# Reading the interface of a minibinder for a DUF2007 protein

The target is a DUF2007 domain-containing protein from Pseudomonadota, possibly a single domain of it. Its site is mostly helical, with hydrophobic side chains lying among charged ones and loops at the margins.

Target sequence: MSLVELGRYDRNLANIIVGRLDSEGIDAIAFDGGASIADGSYLLIPVRVMVDDEDVDAAKAIVDAAQF

Starting design, an 81-residue minibinder with three helices: MSAAARARAEAKGKGMSVKEAIRRTGNFVTNAINTIINILKSGDMSDEFKRELIKIIIELIIEAIESLIEFIEEEEKERLQ

All structures and outcomes here are computed predictions, with no experiment behind them. Each variant is made from, and compared with, the best design so far, called the incumbent. Mutations are always in the binder.

## The charged rim and helix 2

Q: Will E10A with E63D let the binder engage the target more strongly?

A: Yes, more strongly, by prediction. In helix 1, binder E10 sits near the like charge of target D55, whereas alanine just grazes target I26 and A58. In helix 3, binder E63 rests against target A65, while the shorter aspartate brushes target R20, A65 and A66. Binder K14 also gains contact with target G25. Relief of repulsion is a plausible cause, though neither mutation is tested alone. Both are carried forward.

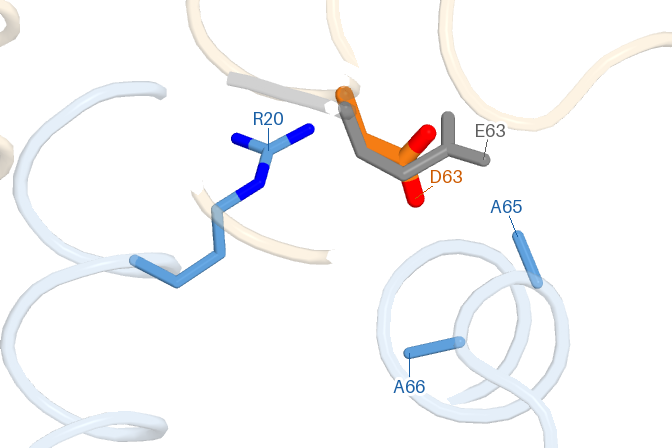
E63D beside target R20, A65 and A66, with the old side chain gray, the new one orange and target residues blue. These views use one predicted model apiece and draw its polar contacts as dashes; only those that persist from model to model count as bonds in the text.

Q: Is F28Y harmful or helpful to the complex?

A: Very harmful, in the model. Binder F28, on helix 2, lies against target I16, G19 and R20; with tyrosine, the binder has no reliable placement. The only addition is a hydroxyl, which may lack room or a hydrogen-bond partner.

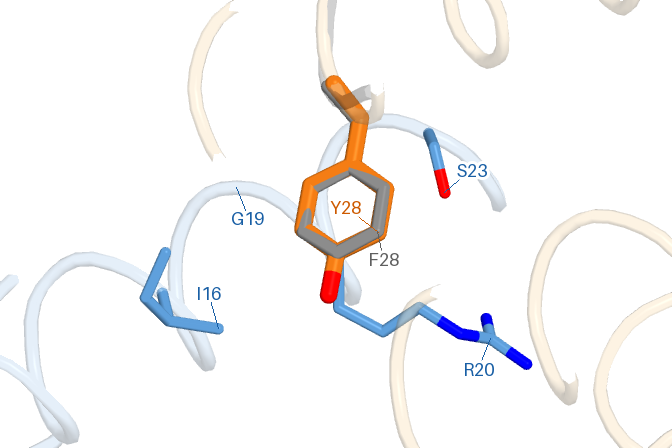
F28Y with target I16, G19, R20 and S23.

## Helices 1 and 3 around target E24

Q: Is binding gained or reduced with R6Y and R8N?

A: Neither; predicted binding is about unchanged. In helix 1, binder R6 touches target A61, and tyrosine adds target A58. Binder R8 skims target E24, while asparagine holds no lasting contact. Elsewhere, binder M16 meets target E24 and binder S67 hydrogen-bonds to target R20. These additions bring no net benefit, and the incumbent stays.

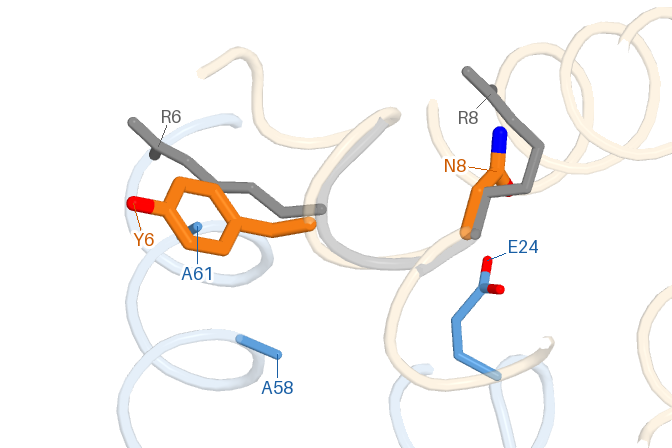
R6Y and R8N with target E24, A58 and A61.

Q: Evaluate S67F: better binder, worse binder, or equivalent?

A: A worse binder, as computed. Binder S67, on helix 3, hydrogen-bonds to target E24. Phenylalanine leans on that glutamate but has no donor for its carboxylate. This loss probably outweighs a new backbone hydrogen bond from binder D63 to target R20.

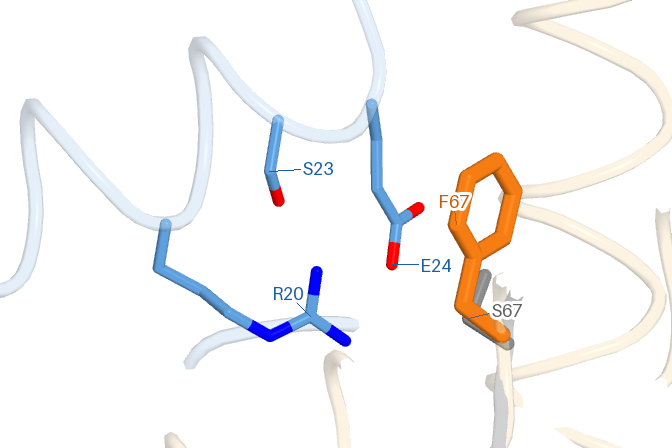
S67F with target R20, S23 and E24.

Q: Should I prioritize R8I with A64L when choosing binders to make?

A: No, deprioritize it; predicted binding falls sharply. Binder R8 only skims target E24, but binder A64, on helix 3, sits against target R20. The variant yields no trustworthy complex. Crowding by leucine is a reasonable suspicion, although this pair cannot separate the two effects.

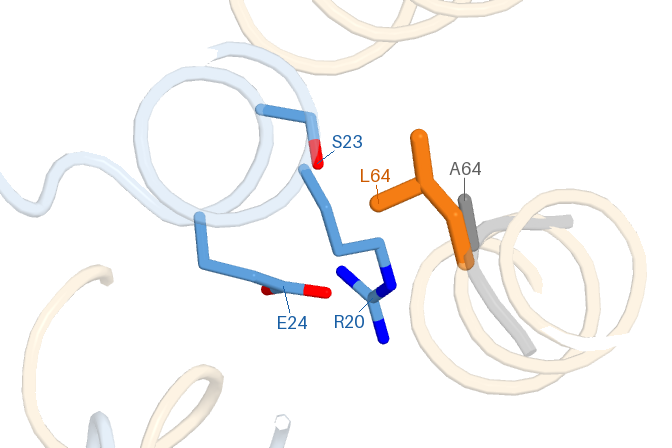
A64L laid onto the earlier design's pose, with target R20, S23 and E24.

Q: Will A11L let the binder hold the target more strongly?

A: No, it is expected to bind about as strongly. On helix 1, leucine turns alanine's faint touch on target E24 into fuller packing, while binder K14 loses its packing against target G25. A hydrocarbon probably gains little beside a carboxylate. The mutation is not kept.

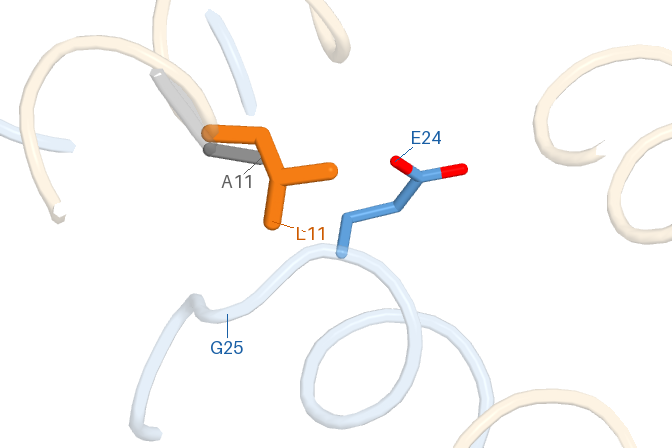
A11L with target E24 and G25.

## The binder's loops and central face

Q: Is K14A with L53M harmful or helpful to the complex?

A: The prediction is severe harm. Binder K14, in the loop after helix 1, touches target G25 and forms a salt bridge with target D55. Binder L53, on helix 3, rests on target D10. The variant cannot be placed with confidence. Losing the charge, exchanging a branched side chain for a flexible one, or both could be responsible.

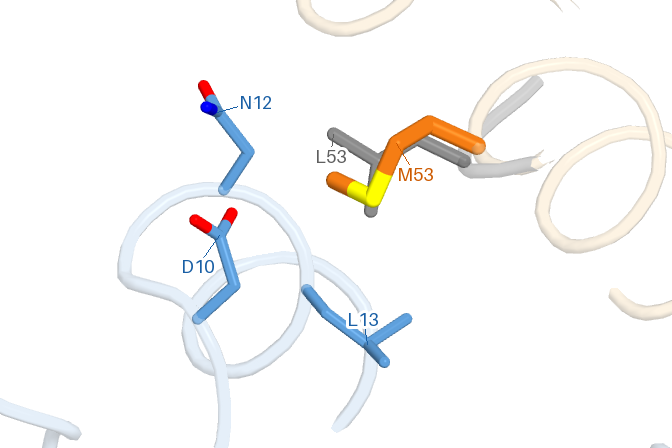
L53M laid onto the earlier design's pose, with target D10, N12 and L13.

Q: Is binding gained or reduced with A64V?

A: Greatly reduced, in the model. Alanine fits against target R20, and valine leaves no dependable bound arrangement. This single mutation suggests that even a small branched side chain is too bulky here, which also fits the variant containing A64L.

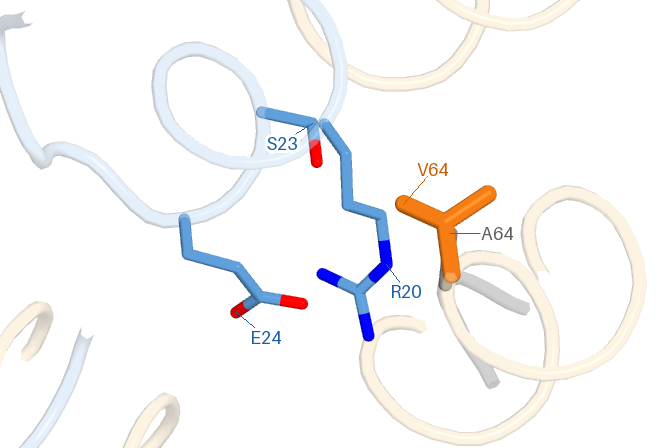
A64V with target R20, S23 and E24.

Q: Evaluate R24M: better, worse, or equivalent?

A: A far worse binder, by prediction. Binder R24, on helix 2, forms a salt bridge with target D22, hydrogen-bonds to its backbone and lies against target S23. With methionine, the docking becomes uncertain. It retains much of the length but supplies neither charge nor donors, so the polar contacts appear to matter.

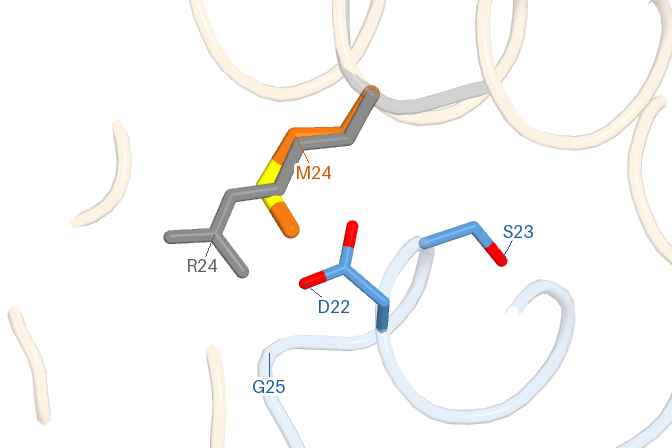
R24M laid onto the earlier design's pose, with target D22, S23 and G25.

Q: Should I prioritize M45L?

A: No particular reason; expected binding is essentially unchanged. From the loop between helices 2 and 3, either side chain only grazes target N12, so little seems to be at stake. Methionine stays.

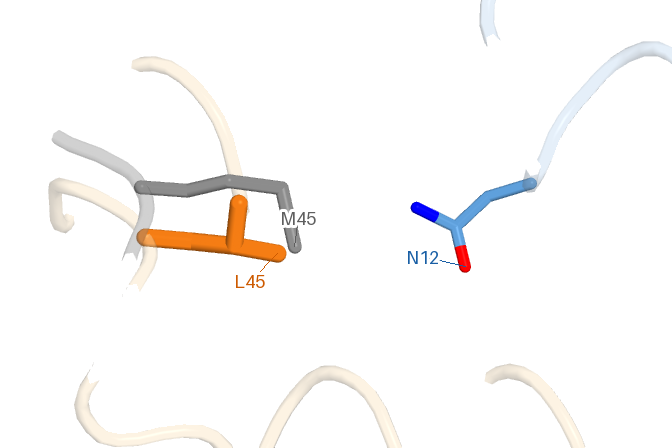
M45L with target N12.

## Helix 3 opposite target R20

Q: Will S67R let the binder engage the target more strongly?

A: No, less strongly, as modelled. Arginine replaces serine's hydrogen bond to target E24 with a salt bridge and packing, but brings positive charge near target R20. Binder D63 gains a salt bridge to that arginine, while binder L60 loses contact with it and binder A7 loses target E24. Repulsion may contribute, though the similar result with phenylalanine suggests that bulk itself is unwelcome.

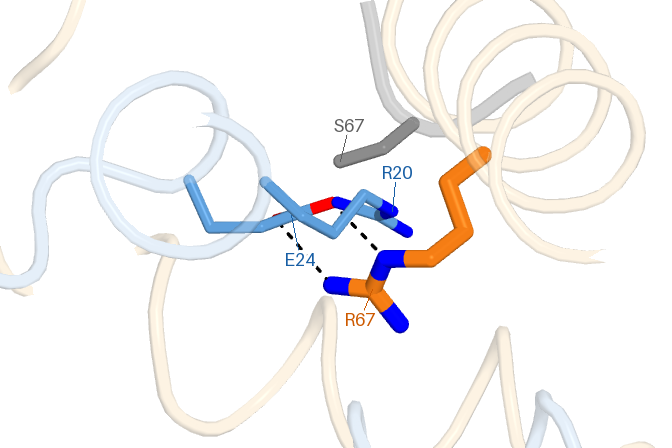
S67R with target R20 and E24.

Q: Is L60F harmful or helpful to the complex?

A: Very helpful, by prediction. Binder L60, on helix 3, contacts target R20, A66 and F68. Phenylalanine keeps these and also reaches target I16, I17 and V63, while binder D63 gains a backbone hydrogen bond to target R20. The ring apparently fills a hydrophobic hollow between the target's helices that leucine only partly occupies. This variant becomes the incumbent.

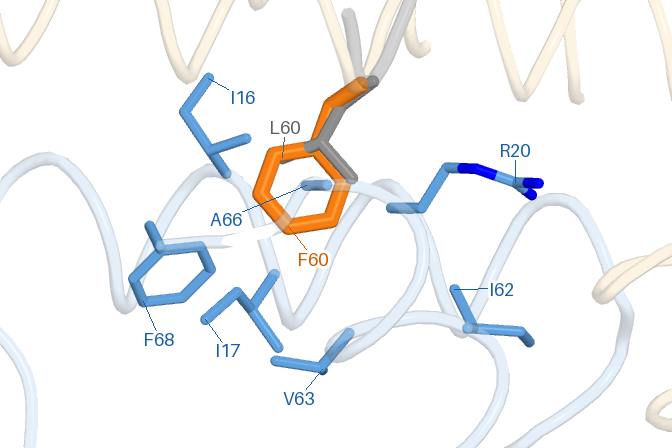
L60F with target I16, I17, R20, I62, V63, A66 and F68.

## The first binder loop and helix 2

Q: Is binding gained or reduced with K14R?

A: Neither; computed binding holds about level. In this incumbent, binder K14 touches target G25 and hydrogen-bonds to its backbone. Arginine does both and adds a salt bridge to target D55, but binder D63 loses its backbone bond to target R20. The changes may offset each other, and lysine stays.

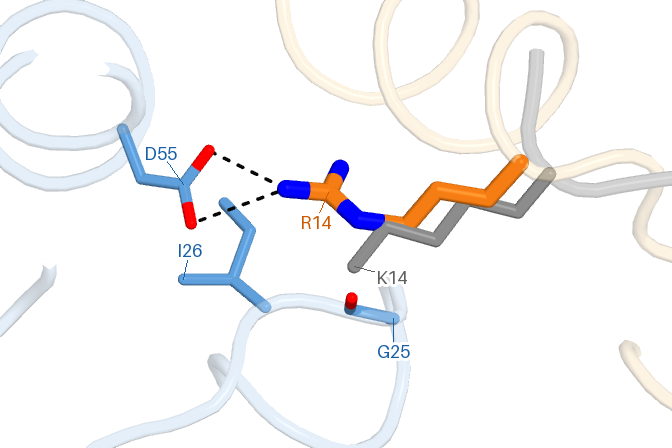
K14R with target G25, I26 and D55.

Q: Evaluate F28L: better binder, worse binder, or equivalent?

A: A much worse binder, in the model. The ring that covers target I16, G19 and R20 is gone, and no convincing complex emerges. Leucine is hydrophobic but presumably lacks the flat face needed to lie over a glycine. Together with F28Y, this points to a closely matched shape.

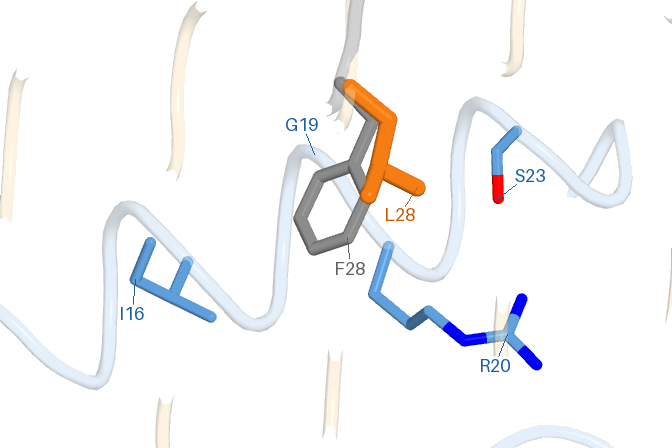
F28L laid onto the earlier design's pose, with target I16, G19, R20 and S23.

Q: Does K12P with G13A deserve priority among binders to make?

A: No; predicted binding drops steeply. Neither original loop residue steadily contacts the target, yet the variant has no settled position, so contacts do not explain the result. Both mutations restrict the backbone and might distort the loop.

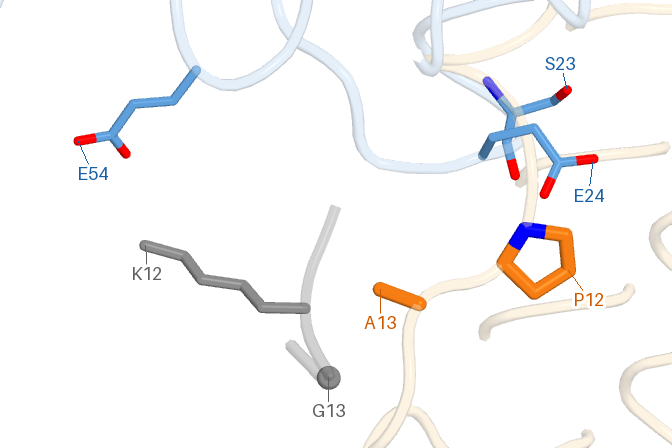
K12P and G13A laid onto the earlier design's pose, with target S23, E24 and E54.

Q: Will R24T make the binder engage more strongly?

A: No, it is expected to bind far less strongly. Arginine's hold on target D22 and S23 gives way to an unreliable placement. Threonine is polar, but short and uncharged. With methionine also faring badly, the position probably needs both reach and a charged, hydrogen-bonding tip.

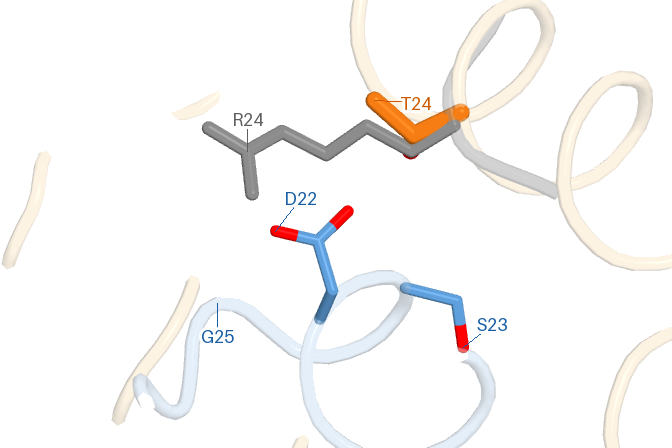
R24T laid onto the earlier design's pose, with target D22, S23 and G25.

Q: Is K12P with I22T harmful or helpful?

A: Neither; the prediction is roughly neutral. Binder positions 12, in the loop, and 22, on helix 2, make no lasting target contact before or after. Binder D63 trades its backbone bond to target R20 for a salt bridge, and binder R6 and K14 lose their packing on target A61 and G25, respectively. Proline is tolerated here, which casts suspicion on G13A, alone or combined with proline, in the earlier pair. The incumbent stays.

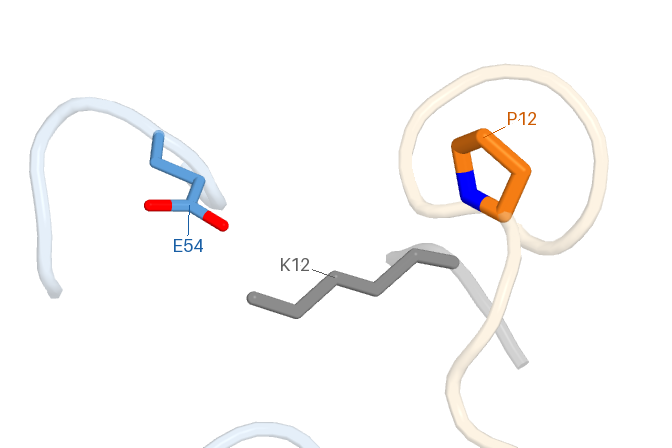
K12P with target E54.

## The whole interface

The best design carries E10A, E63D and L60F, and is predicted to bind far better than the start, with a confidently modelled interface.

Final sequence: MSAAARARAAAKGKGMSVKEAIRRTGNFVTNAINTIINILKSGDMSDEFKRELIKIIIEFIIDAIESLIEFIEEEEKERLQ

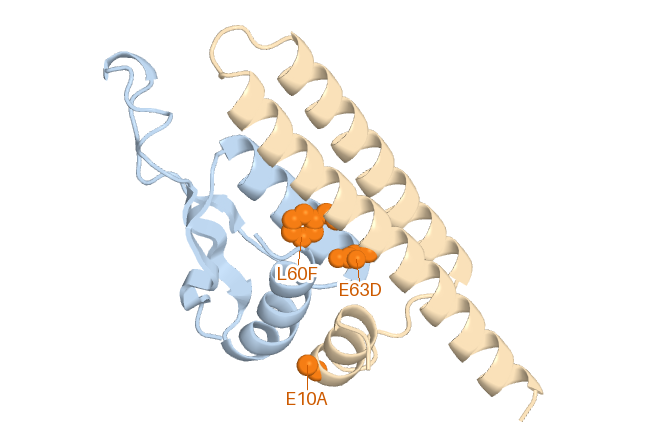
The final complex, with the target pale blue, the binder pale orange and side chains that differ from the start as orange spheres.

The predictions favor two phenylalanines at the binder's center: F60 reaching among target I16, I17, V63, A66 and F68, and F28 lying across target I16, G19 and R20. Around them, they favor binder R24 paired with target D22, a small A64 against target R20, and S67 hydrogen-bonded to target E24. Binder A10 and D63 help as a pair, possibly by removing an acid from beside target D55. Lysine and arginine serve about equally at binder position 14, and keeping binder G13 and L53 is prudent, though neither is tested alone.

The predictions argue against tyrosine or leucine at binder position 28, uncharged replacements at 24, and larger side chains at 64 or 67. Extra contacts at the rim bring little; the clearest modelled gain comes from filling the target's hydrophobic hollow while preserving the polar contacts around it.